The target is V-type ATP synthase subunit F from Bacillota: MKFFVLSDKPDVYLGMRLAGMDGAVVENRTEALDKIREIVAAKEVGILLITGELMDQCEPELTAIRRDNRLPVMTRISDRSGESATKGLERYVHESLGINL

The starting antibody Fv, numbered sequentially along each chain, is: VH: QVQLQQSGADLVRPGASVKLSCTASGFTFTSYSMHWVKQRPEQGLEWIGRINPKKGTIKYAPKFQDKATLTADTSSNTAYLQLSSLTSEDTAVYYCGRGFSITSWGQGTTLTVSS VL: DIVMTQSQKLMSTSVGDRVSITCKASQIVRIFVAWYQQKPGQSPKPLIYLASFRYTGVPDRFTGSGSGTDFTLTINNVQSDDLADYFCLQADADSVTFGAGTKLELK

The two are predicted to dock like this:
Amino acid sequence: MKFFVLSDKPDVYLGMRLAGMDGAVVENRTEALDKIREIVAAKEVGILLITGELMDQCEPELTAIRRDNRLPVMTRISDRSGESATKGLERYVHESLGINL
Amino acid sequence: QVQLQQSGADLVRPGASVKLSCTASGFTFTSYSMHWVKQRPEQGLEWIGRINPKKGTIKYAPKFQDKATLTADTSSNTAYLQLSSLTSEDTAVYYCGRGFSITSWGQGTTLTVSS
Amino acid sequence: DIVMTQSQKLMSTSVGDRVSITCKASQIVRIFVAWYQQKPGQSPKPLIYLASFRYTGVPDRFTGSGSGTDFTLTINNVQSDDLADYFCLQADADSVTFGAGTKLELK
């Protein structure tokens, strides 16, 4: 199962990269949607993690994408401090996948 | 403001090579794939290929694999299309475009191949 | 590659009409359909992304619809400024392919 972290917050991105996840930093919703389309088309990512404010900005488009695409599973993560995002990721991975990070 | 500024019109002879340029501004160049598209009046739009400026990875349409060479220079935010062994079939307007599904377009470069 | 077919090359209309331009894909396209307007001597202008979303600045009279293989661009209350060529586009990991275009002209 391949993870990808998409965030408008560089410290959230860095924290996830230090945890060994692939990802990208984007500056706005236009760049985010471009990256998301690329990720969905490539069919290599199983779980796409998106920081919450960015996810909210893209939600109409994400709803349309999810209707026709089972993967990646698009999951909201905290967009507060990098520490908060890391804990949110750890909780998600533990609760959903049974894996301790 | 997103801009893709293309090089000017060019008139070249058959058999020559040409290198067309597309200079980007108003966005982070390395964040988007850059595309090249050929347009002839009766043939419509034909995708030539795309380049990822950050990774340097390239995908060509099969028709153009032996005709076109895509490069990018991240220091000048410029994408290039080189066309080799030019024939009259290469006479067209060439566009550069930004993004996975080409959300922004340059103004086009007219290439005329004439003996 | 996915072939995008616009079966109508030319459509004649009048100002105020409603026009529907169709694009049929040779395979299921899962959301990467876009529509472009092009006037003579100009580059394509983006209208619609993800089959149904308007780009900023595109008038509400342009609507996109469809999924799977059948996609439609509808222009309500056609204006003289809308007389142009219209292309659909799909993109996937391997390629970008365009419809051949539909020219909208005034009766």

All structures and binding outcomes here are computed predictions, not measurements.

The first round changes heavy phenylalanine 100 to tyrosine, heavy serine 101 to glycine, light arginine 30 to leucine and light leucine 50 to arginine. On the target, the original heavy pair touches Asp34, Arg37, Glu38 and Ala41, and the light pair Arg37, Glu61, Ile65, Asp68 and Asn69. Would these mutations hurt binding?

Yes, they are predicted to hurt badly, so the starting design remains the current lead. No reliable binding arrangement emerges. Light Arg50 might repel target Arg37, but no single mutation can be blamed.

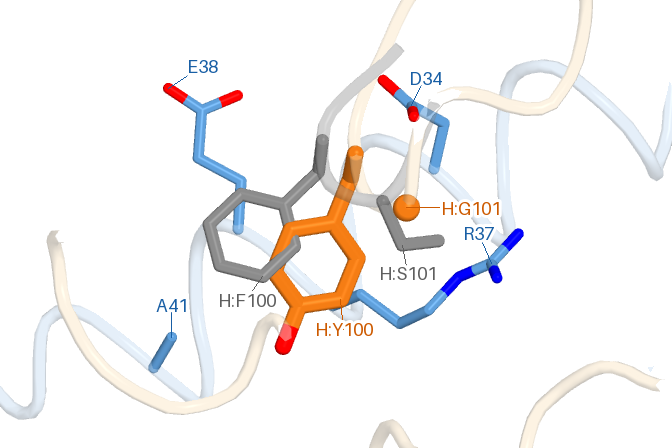
Heavy phenylalanine 100 to tyrosine and serine 101 to glycine are overlaid near target Asp34, Arg37 and Glu38, with old side chains gray, new ones orange and target residues blue. Dashes in these pictures mark polar contacts in a single prediction; only those that persist from model to model count as bonds in the text.

Four light mutations follow: arginine 30 to phenylalanine, isoleucine 31 to tyrosine, tyrosine 49 to glutamate and leucine 50 to isoleucine. The old residues meet target Arg37, Glu61, Ile65, Asp68 and Asn69. This variant binds better than the current lead: agree or disagree?

Disagree; predicted binding is far worse, with no dependable placement. One possible cause is that light Glu49 puts negative charge where tyrosine donated a hydrogen bond to target Glu61.

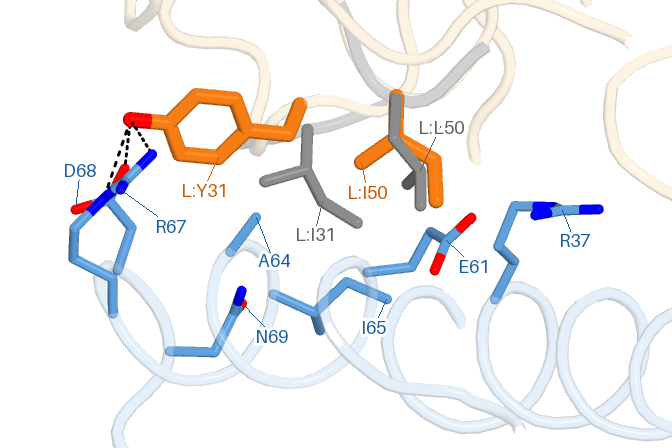
Light isoleucine 31 to tyrosine and leucine 50 to isoleucine appear with target Glu61, Ile65 and Asp68.

Next come heavy serine 31 to histidine, heavy tyrosine 32 to phenylalanine, heavy threonine 103 to isoleucine and light phenylalanine 32 to tyrosine. On the target, heavy Ser31 touches Glu31, heavy Tyr32 meets Glu31 and Asp34, heavy Thr103 grazes Arg37, and light Phe32 covers Arg37, Val40 and Ala41. How should binding compare?

It is predicted to improve, and this becomes the current lead. The binder shifts. Heavy His31 hydrogen-bonds to target Tyr13 and the Val25 backbone, heavy Phe32 rests against target Val26 and Glu31, and heavy Ile103 against target Thr30, Glu31 and Asp34. Light Tyr32 hydrogen-bonds to target Asn69, and heavy Lys54 gains a salt bridge with target Asp22. Broader heavy-chain contact may explain the gain, though the mutations share the credit.

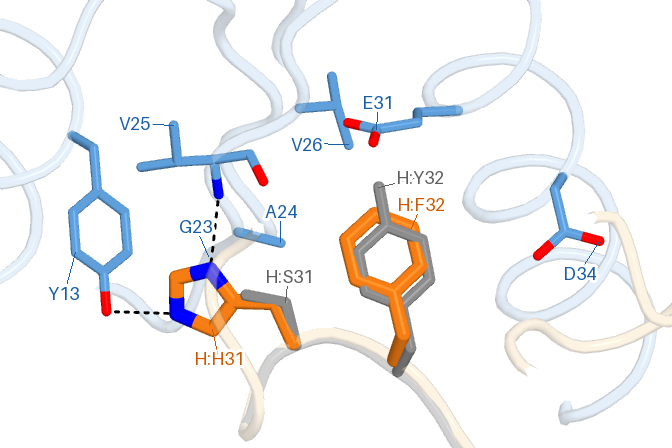
Heavy serine 31 to histidine and tyrosine 32 to phenylalanine are overlaid near target Tyr13, Val25 and Val26.

Heavy Phe100 lies against target Arg37, Glu38 and Ala41, light Tyr32 meets target Arg37 and Asn69, and light Leu50 touches target Glu61 and Ile65. Is there any penalty from changing heavy phenylalanine 100 to arginine, light tyrosine 32 to tryptophan and light leucine 50 to valine?

Yes, a large predicted penalty, with no trustworthy contacts to inspect. Heavy Arg100 may sit poorly beside the likewise positive target Arg37.

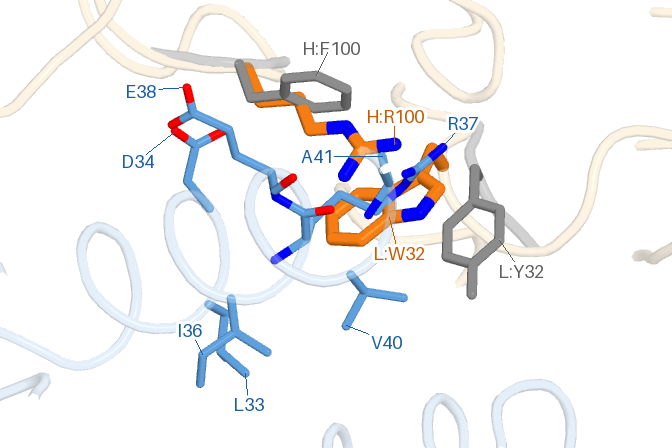
Heavy phenylalanine 100 to arginine and light tyrosine 32 to tryptophan are overlaid near target Arg37 and Ala41.

Another round changes heavy phenylalanine 32 to leucine, heavy isoleucine 103 to leucine, light tyrosine 32 to phenylalanine and light phenylalanine 53 to arginine. The heavy pair touches target Val26, Thr30, Glu31 and Asp34, and the light pair target Arg37, Pro60, Glu61, Ala64 and Asn69. What is the expected outcome?

Modelled binding is greatly diminished, and the binder's position is uncertain. Both heavy mutations preserve hydrophobicity, so shape may matter there, although light Arg53 could also be responsible.

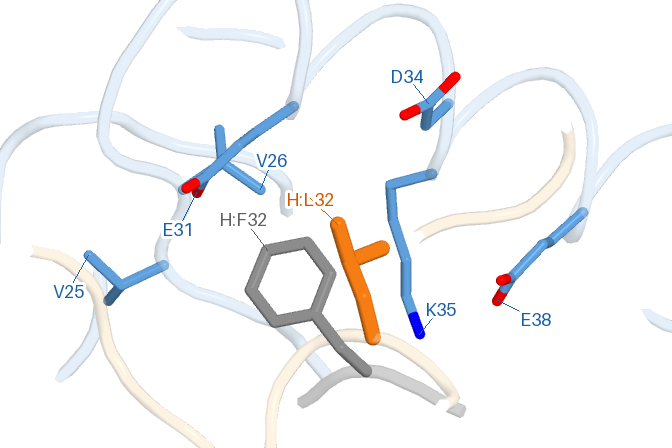
Heavy phenylalanine 32 to leucine is shown with target Val26 and Glu31.

Heavy His31 meets target Tyr13, Ala24 and Val25, heavy Ile103 the target helix around Glu31, and light Phe53 the target helix around Glu61. Does changing heavy histidine 31 to valine, heavy isoleucine 103 to tyrosine and light phenylalanine 53 to tyrosine strengthen the hold?

No, predicted binding gets much weaker, without a convincing complex. Valine cannot make histidine's side-chain hydrogen bonds, and the tyrosines may crowd the helices.

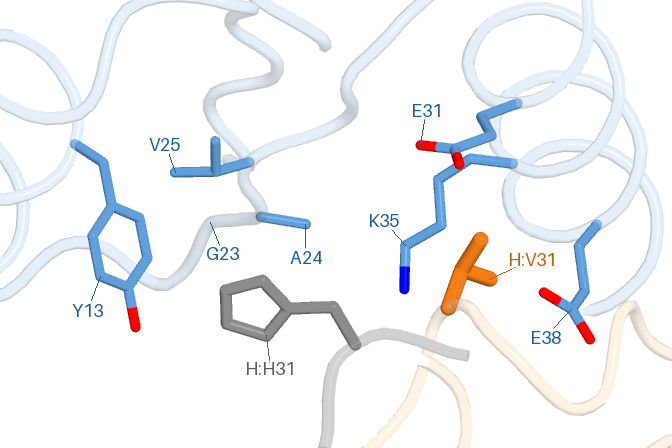
Heavy histidine 31 to valine is shown with target Tyr13, Ala24 and Val25.

Consider three heavy mutations: phenylalanine 32 to histidine, serine 101 to leucine and isoleucine 103 to valine. The serine makes a backbone hydrogen bond to target Asp34, while the others cover target Val26, Thr30, Glu31 and Asp34. Would this hurt binding?

Yes, it is predicted to hurt severely. The new contacts cannot be established, but a more polar ring and a shorter valine could weaken packing, and leucine may not fit beside target Asp34.

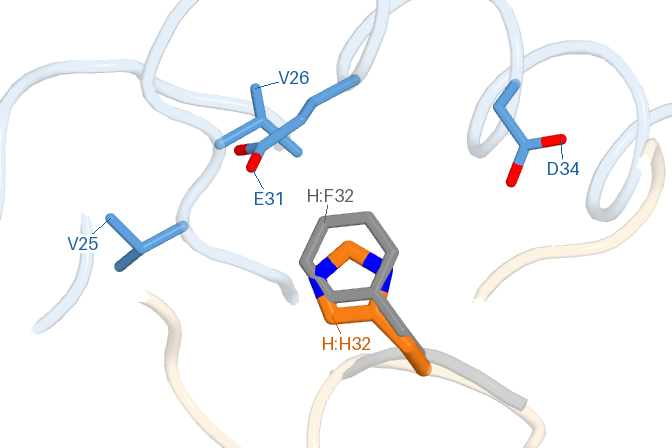
Heavy phenylalanine 32 to histidine is overlaid near target Val26 and Glu31.

Now take heavy threonine 28 to leucine, heavy histidine 31 to glutamate and light tyrosine 32 to phenylalanine. The threonine grazes target Val25, the histidine bonds to target Tyr13 and Val25, and the tyrosine to target Asn69. This variant beats the current lead: agree or disagree?

Disagree; predicted binding is about equal, and the mutations are not kept. Heavy Leu28 settles against target Val25, and light Phe32 against target Arg37, Val40 and Asn69. Heavy Glu31 retains contact with target Ala24 and Lys35 but loses the bonds to Tyr13 and Val25. Added packing may offset lost polar contacts.

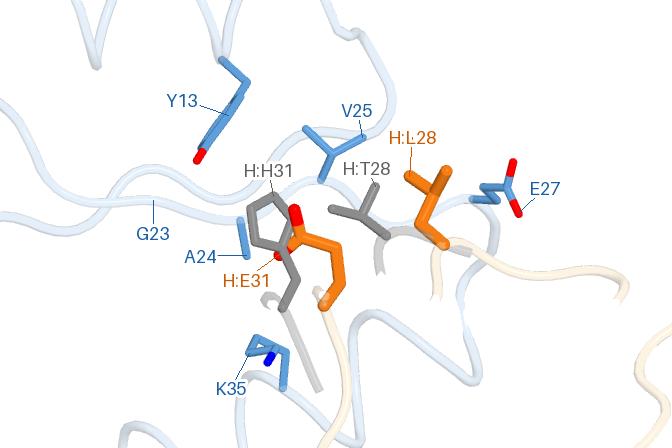
Heavy histidine 31 to glutamate and threonine 28 to leucine appear with target Tyr13, Ala24 and Val25.

Heavy serine 33 to lysine comes with three light mutations: tyrosine 32 to isoleucine, leucine 50 to phenylalanine and phenylalanine 53 to tyrosine. The serine hydrogen-bonds to target Glu38, and the light residues' target partners include Arg37, Glu61 and Ile65. How should binding compare with the current lead?

It is predicted to be greatly impaired, with no clear docking position. Lysine might seem suited to target Glu38, but extra bulk there or at light position 50 could spoil the fit.

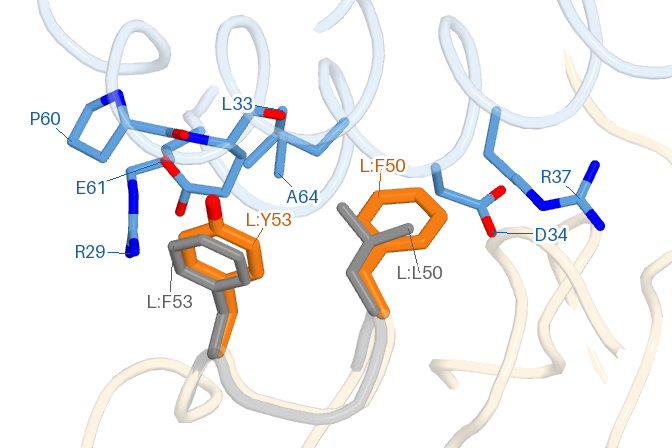
Light phenylalanine 53 to tyrosine and leucine 50 to phenylalanine are overlaid near target Arg37, Pro60 and Glu61.

This round changes heavy glycine 26 to tyrosine, heavy serine 33 to threonine, light tyrosine 32 to leucine and light threonine 56 to leucine. Heavy Ser33 bonds to target Glu38 and light Tyr32 to target Asn69; the others skim target Glu27, Arg29 and Thr30. Is there any penalty?

None is predicted, and no bonus either, so the current lead stands. Heavy Thr33 keeps the bond to target Glu38, while neither new leucine makes lasting contact. A new hydrogen bond from heavy Ser101 to target Asp34 may compensate.

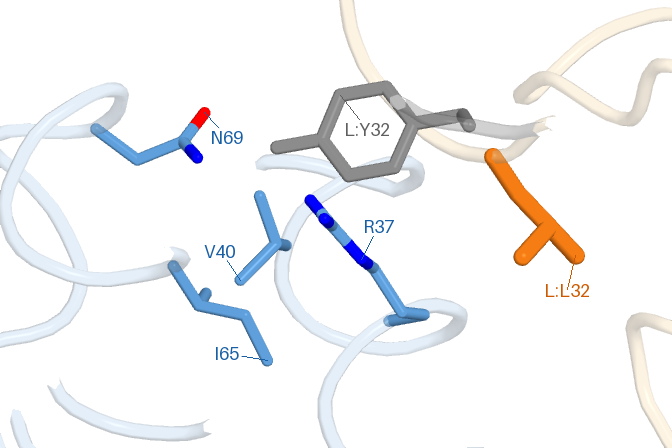
Light tyrosine 32 to leucine is shown with target Arg37 and Asn69.

Heavy Phe27 brushes target Glu31, light Phe53 covers target Pro60, Glu61 and Ala64, and light Ala93 touches target Ala41. What is expected from heavy phenylalanine 27 to isoleucine, light phenylalanine 53 to tryptophan and light alanine 93 to valine?

Computed binding is essentially unchanged, and nothing is carried forward. Light Trp53 hydrogen-bonds to target Glu61, but neighboring light residues lose packing against target Glu61, Ala64 and Ile65, perhaps cancelling the gain.

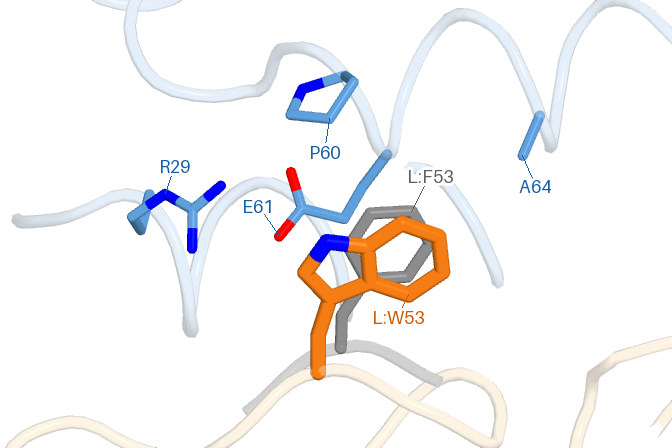
Light phenylalanine 53 to tryptophan is shown with target Pro60, Glu61 and Ala64.

Next are heavy phenylalanine 27 to glutamate, heavy phenylalanine 100 to leucine, light isoleucine 31 to threonine and light phenylalanine 53 to glycine. Heavy Phe27 is peripheral, heavy Phe100 covers target Arg37, Glu38 and Ala41, and both light residues touch target Ala64. Does this strengthen the hold?

No, predicted binding is far weaker, and no credible arrangement is found. Shrinking several hydrophobic side chains together plausibly removes too much packing surface.

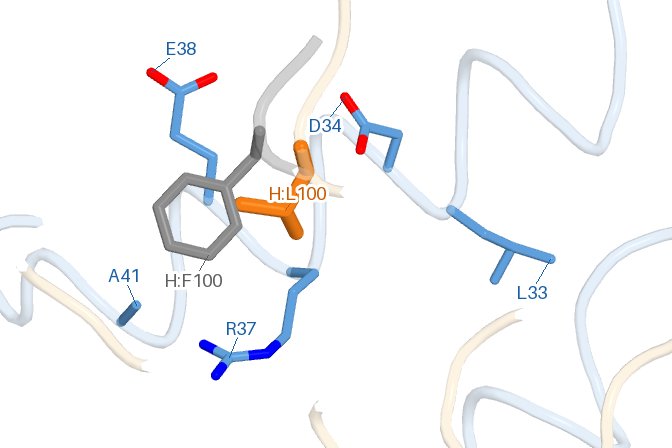
Heavy phenylalanine 100 to leucine is overlaid near target Arg37, Glu38 and Ala41.

Heavy histidine 31 to serine, heavy isoleucine 103 to threonine and light tyrosine 32 to phenylalanine restore starting residues. The outgoing side chains' target partners include Tyr13, Val25, Thr30, Glu31 and Asn69. Would reverting hurt?

Yes, it is predicted to hurt. Heavy Ser31 keeps only a backbone bond to target Lys35, heavy Thr103 merely grazes target Asp34 and Arg37, and light Phe32 moves to target Val40 and Ala41. Since an earlier variant tolerates losing both the histidine and the tyrosine, heavy Ile103 may matter most, though it is not isolated.

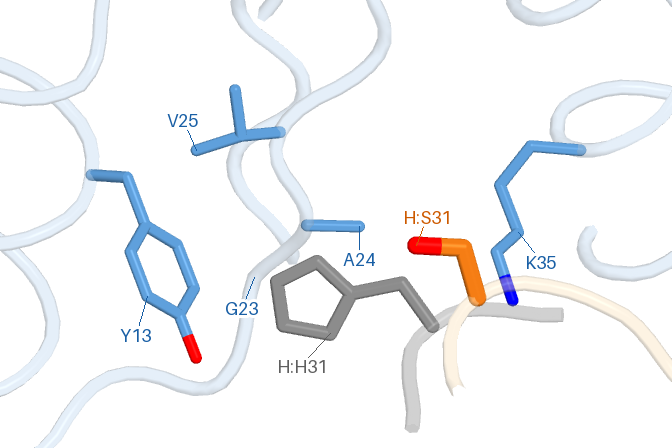
Heavy histidine 31 to serine is shown with target Tyr13, Val25 and Lys35.

Consider heavy phenylalanine 32 to leucine, heavy glycine 99 to alanine, heavy isoleucine 102 to arginine and light tyrosine 32 to alanine. The rings touch target Val26, Glu31, Arg37 and Asn69, while the other two scarcely reach target Asp34. This variant binds better: agree or disagree?

Disagree; modelled binding is far worse, and its geometry is unresolved. Losing both rings may cost packing, and replacing glycine could distort the heavy loop.

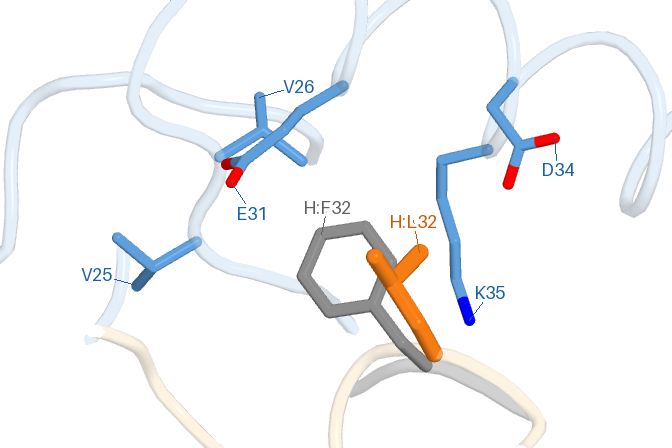
Heavy phenylalanine 32 to leucine is overlaid near target Val26, Glu31 and Asp34.

Heavy Ser33 hydrogen-bonds to target Glu38, heavy Ser101 makes a backbone bond to target Asp34, and light Asp94 has no lasting contact. How should binding compare after heavy serine 33 to leucine, heavy serine 101 to threonine and light aspartate 94 to threonine?

It is predicted to improve, making this the current lead. Heavy Leu33 lies against target Glu38, heavy Thr101 keeps the backbone bond and adds a side-chain bond to target Asp34, and light Leu50 regains target Arg37. Light Thr94 makes no persistent contact. A closer fit along the helix is plausible, but individual contributions are unknown.

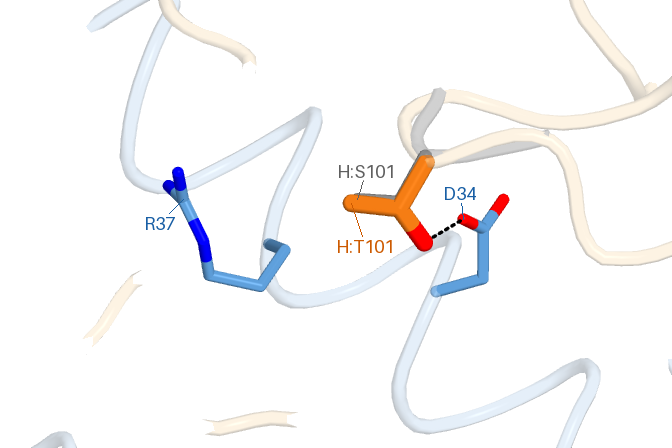
Heavy serine 101 to threonine is shown with target Asp34 and Arg37.

The best design overall combines the third and fifteenth rounds' mutations: VH: QVQLQQSGADLVRPGASVKLSCTASGFTFTHFLMHWVKQRPEQGLEWIGRINPKKGTIKYAPKFQDKATLTADTSSNTAYLQLSSLTSEDTAVYYCGRGFTIISWGQGTTLTVSS VL: DIVMTQSQKLMSTSVGDRVSITCKASQIVRIYVAWYQQKPGQSPKPLIYLASFRYTGVPDRFTGSGSGTDFTLTINNVQSDDLADYFCLQADATSVTFGAGTKLELK

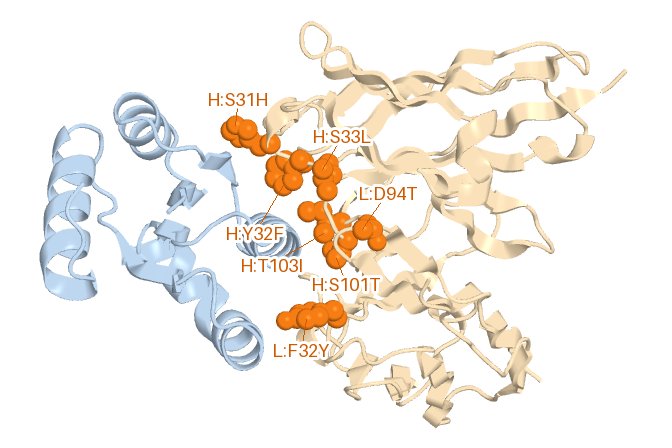
The whole final complex shows the target in pale blue, the binder in pale orange and side chains differing from the start as orange spheres.

The predictions favor hydrophobic packing along the target helix from Thr30 to Ala41, whose charged side chains also offer nonpolar stems. That means aromatic heavy Phe32 and Phe100, branched heavy Leu33 and Ile103, and a small hydroxyl-bearing residue at heavy 101 for target Asp34. Heavy Arg98 and Lys54 supply positive partners for target Glu31 and Asp22. Around target Glu61, the favored set is hydrogen-bonding light Tyr49, aliphatic light Leu50, and phenylalanine or tryptophan at light 53. Heavy His31 and light Tyr32 add hydrogen bonds but are replaceable in some combinations.

The predictions argue against replacing heavy Phe32, Phe100 or Ile103, or light Leu50, even with similar side chains, and against putting charge at heavy 100 or light 49, 50 or 53. Because every round combines mutations, these cautions apply most firmly to the combinations tried.